Interviewer: The target is auxin-induced protein 15A from Gossypium.

Target sequence: MSYDDEEGLPLDVPKGHFVVYVGENRSRYIVPISFLSRPEFQSLLHQAEEEFGFDHERGLTIPCEEVVFQSLTSMLR

Starting nanobody, numbered sequentially: QVQLVESGGGLVQAGGSLRLSCAASGSGVEYAVMGWYRQAPGKQRELVAAITSDGTTEYADSVKGRFTLSRDNAKNTVYLQMNSLKPEDTAVYYCNVILSGVYWGQGTQVTVSS

Modelled complex:
Amino acid sequence: MSYDDEEGLPLDVPKGHFVVYVGENRSRYIVPISFLSRPEFQSLLHQAEEEFGFDHERGLTIPCEEVVFQSLTSMLR
Amino acid sequence: QVQLVESGGGLVQAGGSLRLSCAASGSGVEYAVMGWYRQAPGKQRELVAAITSDGTTEYADSVKGRFTLSRDNAKNTVYLQMNSLKPEDTAVYYCNVILSGVYWGQGTQVTVSS
């Protein structure tokens, strides 16, 4: 089964990328998978776990303000 | 809501192999990034490997060439084949799904004896 053939596949997500939701407004961002190996991004995931614990109902939102996240993603390119 | 079922950990001698699996269920998991992180005592959780729905992978430098992550999209299951294991690979390994949020498995212990 190919994800490209399924109903409702998000058209704006390129190959090798994924979606994260950031901040209080859960703003949607598309980032390359290579970010997952970057220490700066791994720190954001750790911070989410420490700050909110495990949210059994919704999963964790990255607790970074959008402006900070945008600056970080620019630096990681 | 996403649920994760992990299996495959255990005790193995250095140089040995283990295979971890993680099955995801829930709305939209076919689009998720799935992977594995690990946490050794006194250390922060770190990436081991991750894979997108289209099959693109990312590996930590410390495991490149030794670990292979694969994905069965029909079952929404990822498999981490761990070869040439070293004592420094000893950790709790957590399945991870990134979708509408960040979801973690309960963790499975991998212990590599010298």
């Amino acid at each position: 089964m190919s994800y490209d053939d399924e109903e409702g596949l998000p058209l704006d997500v390129p190959k090798g990328h994924f979606v994260v939701y950031v901040g209080e407004n859960r703003s949607r961002y598309i980032v390359p998978i290579s970010f997952l190996s970057r220490p700066e991004f791994q720190s954001l995931l750790h911070q989410a776990e420490e700050e909110f614990g495990f949210d059994h109902e919704r999963g964790l939102t990255i607790p970074c303000e959008e402006v900070v996240f945008q600056s970080l993603t620019s630096m990681l390119r | 809501q996403v649920q994760l079922v992990e299996s495959g950990g255990g005790l193995v001698q250095a140089g040995g192999s283990l295979r971890l699996s993680c099955a995801a269920s829930g709305s939209g998991v076919e689009y998720a990034v799935m992977g594995w992180y690990r946490q050794a005592p006194g250390k922060q959780r770190e990436l081991v490997a991750a894979i997108t729905s289209d099959g693109t992978t990312e590996y930590a430098d410390s495991v490149k060439g030794r670990f292979t992550l694969s994905r069965d999209n029909a079952k929404n299951t990822v498999y981490l084949q761990m070869n040439s294991l070293k004592p420094e690979d000893t950790a709790v390994y957590y399945c991870n799904v990134i979708l509408s949020g960040v979801y973690w498995g309960q963790g499975t212990q991998v212990t590599v004896s010298s």

Designer: All structures and binding effects here are computed, not measured.

Interviewer: Is the nanobody with Thr56Tyr, Gly101Pro and Val102Leu worse at binding than the starting sequence?

Designer: Yes, predicted worse. Thr56 originally rests against target Gly16, Val102 against target Leu60, and Gly101 grazes target residues 58–60. The variant has no reliable placement, perhaps because of added bulk or proline's rigidity.

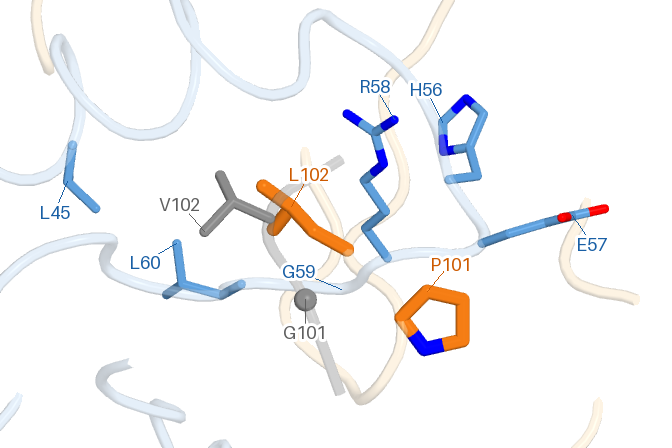
Gly101Pro and Val102Leu near target Gly59 and Leu60, with old side chains gray, new ones orange and target residues blue. Each close-up shows one of several predicted models, with close polar atoms joined by dashes; a bond that most other predictions lack is treated as absent in the text.

Interviewer: Is this binder improved by Ser53Arg and Glu58Asp?

Designer: It appears not; predicted binding worsens. Ser53 has no lasting contact, but Glu58 lies against target Ile33, Ser34 and Ser37, hydrogen-bonding to Ser37. The variant's position is uncertain; aspartate may be too short.

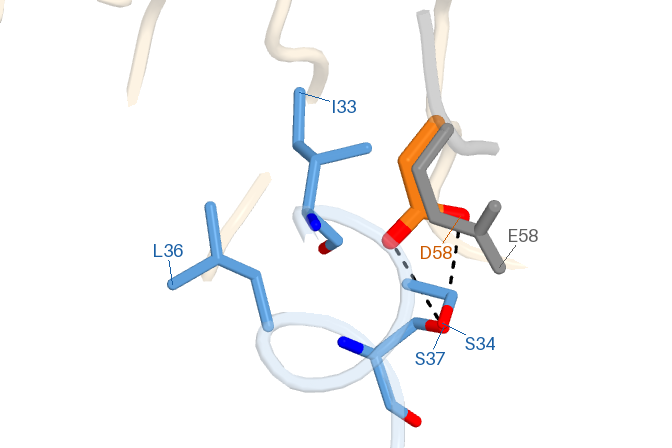
Glu58Asp with target Ile33, Ser34 and Ser37.

Interviewer: How would you describe the impact of Glu58Asp with Ile98Leu?

Designer: Negative, the predictions suggest. Again no clear arrangement emerges. Shortening Glu58 is the shared suspect, though leucine also reshapes the side chain touching target Phe18.

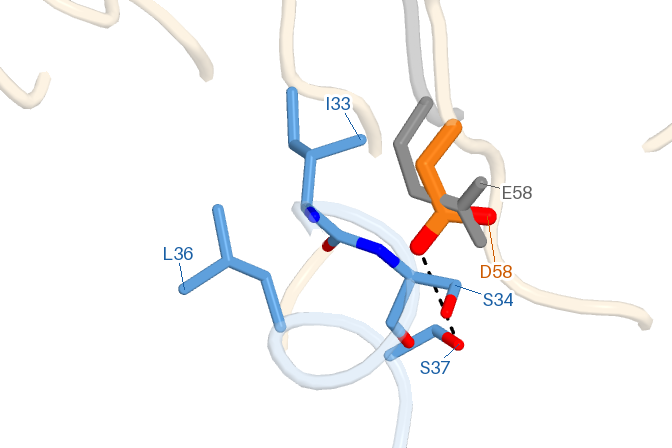
Glu58Asp beside target Ile33, Leu36 and Ser37.

Interviewer: Do Glu30Arg and Ser53Arg help or hurt?

Designer: They're predicted to help, giving a new parent sequence. Contacts don't explain it: neither position holds the target before or after, and binder Arg45 loses its salt bridge to target Glu49. Extra positive charge may suit the target's acidic N-terminus.

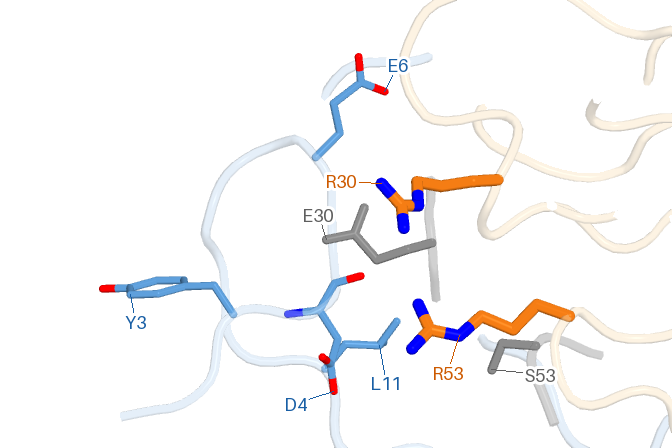
Ser53Arg and Glu30Arg with target Asp4 and Glu6.

Interviewer: Is the Tyr31Lys, Ser100Asn, Gly101Arg variant worse than the parent sequence?

Designer: No, it's predicted to be far better, and all three mutations stay. Lys31 meets target Leu9, where tyrosine had no stable contact. Asn100 keeps serine's hydrogen bond to the target His56 backbone, while leaning on target Gly59 instead of His56. Arg101 forms a salt bridge with target Asp55, which glycine cannot. Each may contribute.

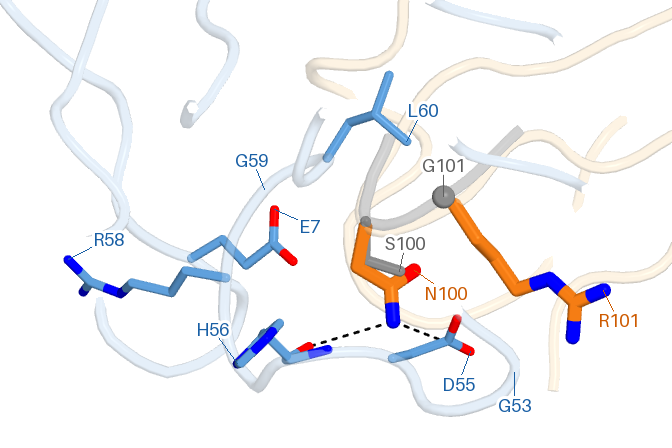
Ser100Asn and Gly101Arg with target Asp55, His56 and Gly59.

Interviewer: Is this binder improved by Asp54Gln, Thr56Ser and Val102Tyr?

Designer: It appears not; predicted binding worsens sharply. Gln54 touches target Leu9 and Lys15, but both it and Ser56 lose their predecessors' hydrogen bonds to the target Gly16 backbone. Tyr102 trades target Glu49 and Leu60 for Leu45. Binder Leu99 and Asn100 also lose their bonds to the target backbone, so the grip seems to loosen at both loops.

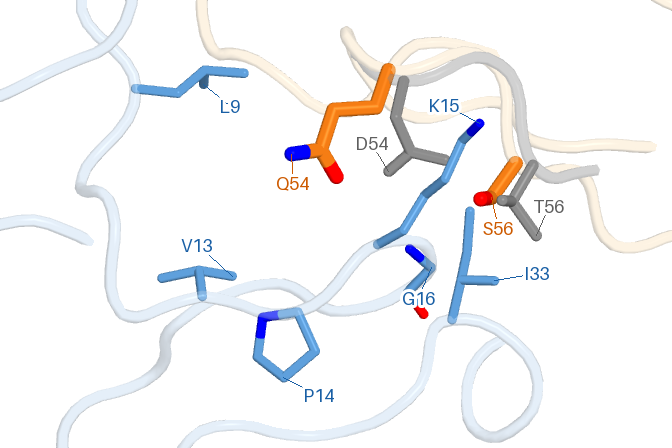
Asp54Gln and Thr56Ser near target Lys15 and Gly16.

Interviewer: What is the impact of Lys31Arg, Ala50Arg and Leu99Ile?

Designer: Strongly negative, in the prediction. In the parent sequence, Lys31 touches target Leu9, Ala50 touches target Ile33, and Leu99 pairs backbones with target Leu60. The variant cannot be placed dependably. A long, charged arginine may fit poorly against hydrophobic Ile33.

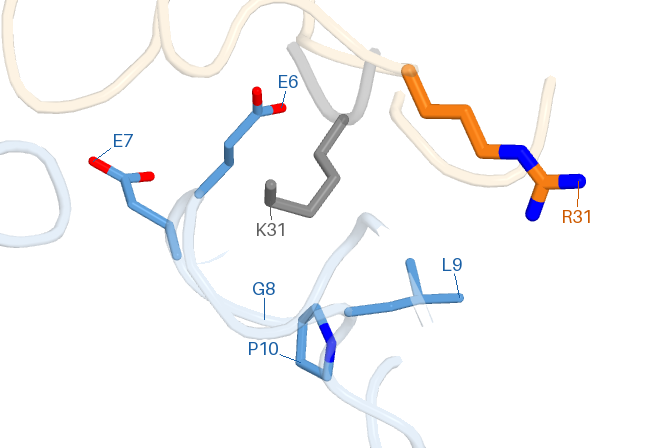
Lys31Arg, overlaid on the earlier design's pose, near target Leu9 and Pro10.

Interviewer: Do Gly28Ala and Arg53Lys help or hurt?

Designer: Neither, by prediction, so the parent sequence stands. Ala28 loses only glycine's faint touch on target Glu6, while Lys53 preserves arginine's charge and contact with target Leu9.

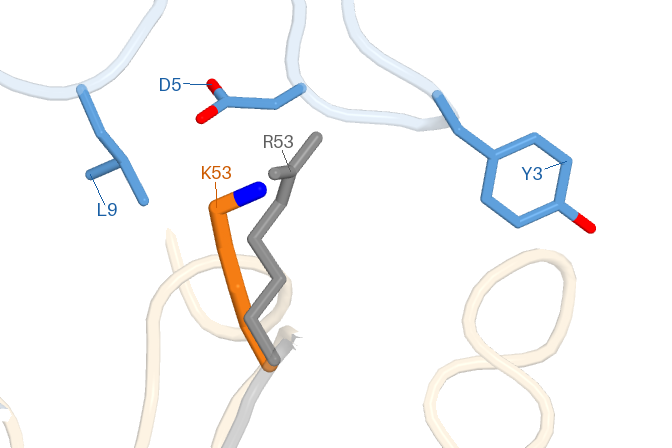
Arg53Lys with target Tyr3, Asp5 and Leu9.

Interviewer: Is the Gly28Pro, Arg30Gly, Asp54Gly variant worse than the parent sequence?

Designer: Yes, predicted worse. Pro28 and Gly30 make no lasting contacts, much as before. Gly54 only skims target Glu7 and Lys15, losing aspartate's hydrogen bond to target Gly16, and binder Thr56 loses its bond there too. New contacts, binder Tyr37 with target Gln42 and binder Arg53 with target Glu7, apparently don't compensate.

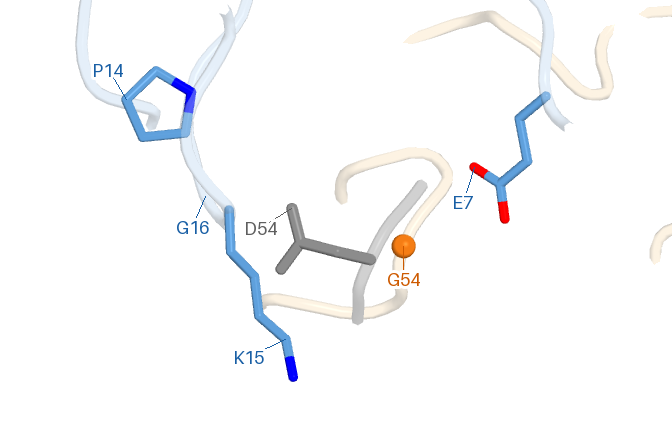
Asp54Gly with target Glu7, Lys15 and Gly16.

Interviewer: Is this binder improved by Ser27Arg, Gly28Val and Arg53Lys?

Designer: It appears not; predicted binding is about the same. Arg27 and Val28 stay clear of the target, and Lys53 touches target Leu9 more lightly than arginine. Adding positive charge evidently doesn't guarantee a gain.

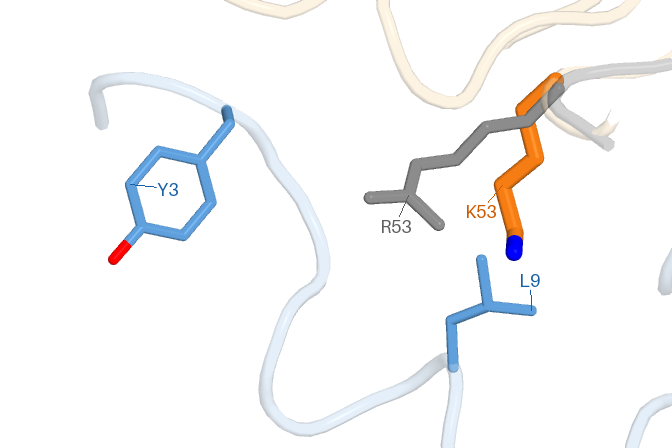
Arg53Lys near target Tyr3 and Leu9.

Interviewer: How would you describe the impact of Met34Ser and Glu58Tyr?

Designer: Positive in the model, and both carry forward. Binder position 34 has no stable contact either way. Tyr58 keeps glutamate's contacts with target Ile33, Ser34 and Ser37, including the Ser37 hydrogen bond. Its ring may cover this helix better while retaining the reach aspartate lacks, though the step doesn't isolate it.

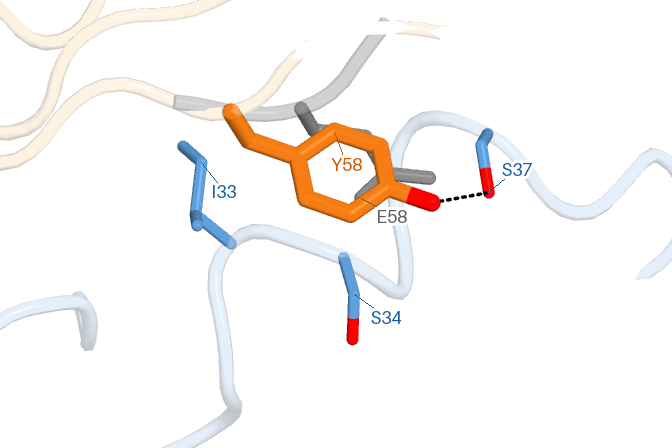
Glu58Tyr with target Ile33, Ser34 and Ser37.

Interviewer: Do Thr52His, Ile98Tyr and Arg101Trp help or hurt?

Designer: They're predicted to hurt badly, leaving no trustworthy binding geometry. In the parent sequence, Thr52 fits against target Gly16 and Ile33, and Ile98 against target Leu36 and Leu60. Arg101 by now only brushes target Phe52, Gly53 and Leu60. Three bulky rings may overcrowd these sites.

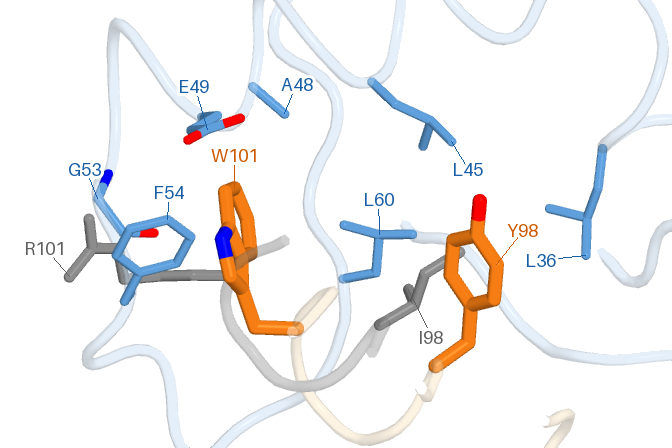
Arg101Trp and Ile98Tyr with target Leu36, Phe54 and Leu60.

Interviewer: Is the Ala50Asn, Leu99Asn, Arg101Tyr variant worse than the parent sequence?

Designer: Yes, far worse by prediction, and its placement is unresolved. A polar amide replaces the methyl facing target Ile33, the residue pairing with target Leu60 changes, and position 101 loses its charge. Any could be responsible.

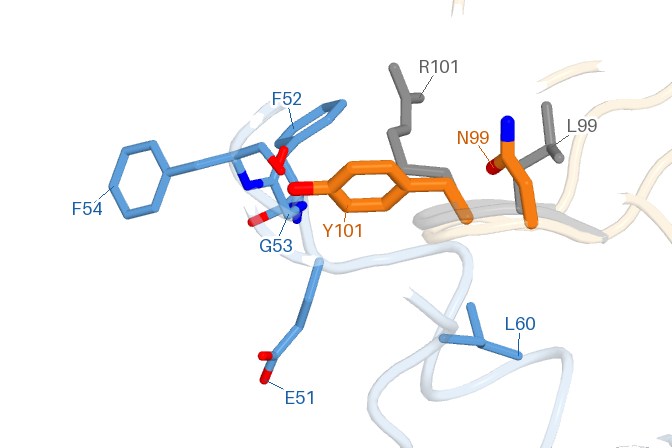
Arg101Tyr and Leu99Asn, overlaid on the earlier design's pose, near target Phe52 and Leu60.

Interviewer: Is this binder improved by Ala32Gly, Thr52Ser and Arg53Lys?

Designer: It appears so in the prediction, and this becomes the parent sequence. Position 32 remains out of contact, and Ser52 keeps threonine's contacts with target Gly16 and Ile33. Lys53 gives up target Leu9 and a hydrogen bond to the target Gly8 backbone, just grazing target Asp4 and Asp5. Binder Ala50 eases off target Ile33. These contacts don't explain the gain.

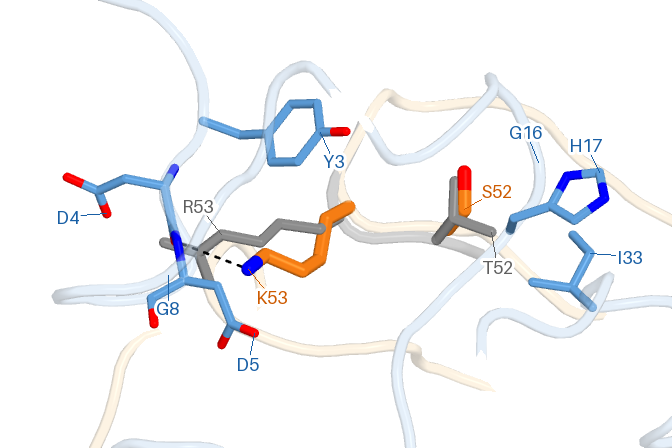
Arg53Lys and Thr52Ser with target Asp4, Asp5, Gly16 and Ile33.

Interviewer: What is the impact of Lys53Ser, Thr56Ser and Leu99Phe?

Designer: Very negative, as modelled. Ser53 leaves the target aspartates and skims target Leu9. Ser56 keeps its hydrogen bond to target Gly16 but loses threonine's snug contact. Phe99 retains the backbone pairing with target Leu60, yet binder Ile98 leaves target Phe18 and Leu36, joining binder Val102 at target Leu45. That hydrophobic rearrangement may be costly.

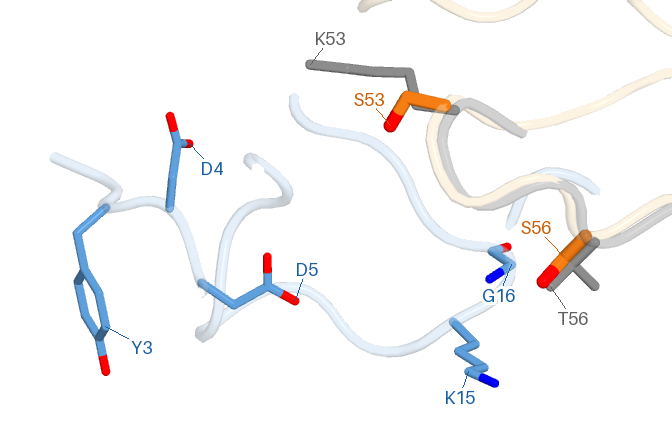
Thr56Ser and Lys53Ser with target Asp4, Asp5 and Gly16.

Interviewer: Do Ala50Val and Lys53Val help or hurt?

Designer: They're predicted to hurt. Val50 presses more closely than alanine on target Ile33 and Leu36, but binder Tyr58 loses its hydrogen bond to target Ser37. Val53, uncharged, leaves the target aspartates and barely reaches target Leu9. The lost bond or charge may outweigh the closer packing.

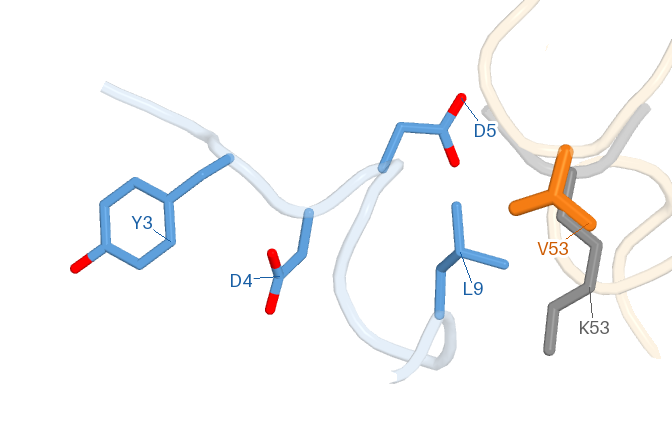
Lys53Val with target Asp4, Asp5 and Leu9.

Interviewer: Which design is best overall?

Designer: The one from the Ala32Gly, Thr52Ser, Arg53Lys step. It also carries Glu30Arg, Tyr31Lys, Met34Ser, Glu58Tyr, Ser100Asn and Gly101Arg. It is predicted to bind far better than the start, with a confidently modelled interface.

Final sequence: QVQLVESGGGLVQAGGSLRLSCAASGSGVRKGVSGWYRQAPGKQRELVAAISKDGTTYYADSVKGRFTLSRDNAKNTVYLQMNSLKPEDTAVYYCNVILNRVYWGQGTQVTVSS

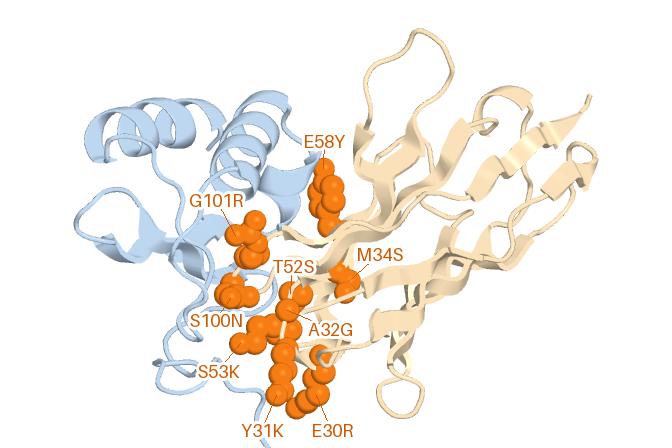
The final complex, target pale blue and binder pale orange, with side chains differing from the start as orange spheres.

Interviewer: What does this target want from a binder?

Designer: The predictions favor aliphatic side chains on its hydrophobic patch: binder Val33, Leu47, Ile98 and Val102 together cover target Phe18, Leu36 and Leu60. Around target Gly16, they favor a small residue at binder position 52, with Asp54 and Thr56 hydrogen-bonding to the target backbone. Binder position 58 suits a long side chain, such as tyrosine, that covers target Ile33 and bonds to target Ser37.

Binder Leu99 and Asn100 hold the target backbone at Leu60 and His56, and binder Trp104 bonds to target Glu49. Positive charge at binder positions 53 and 101 accompanies the better designs, although neither keeps a firm contact.

The predictions discourage shortening binder residue 58, enlarging Ala50, adding rings at 52, 98 or 101, and replacing Asp54, Thr56 or Leu99. Since mutations always come in groups, each preference remains an inference.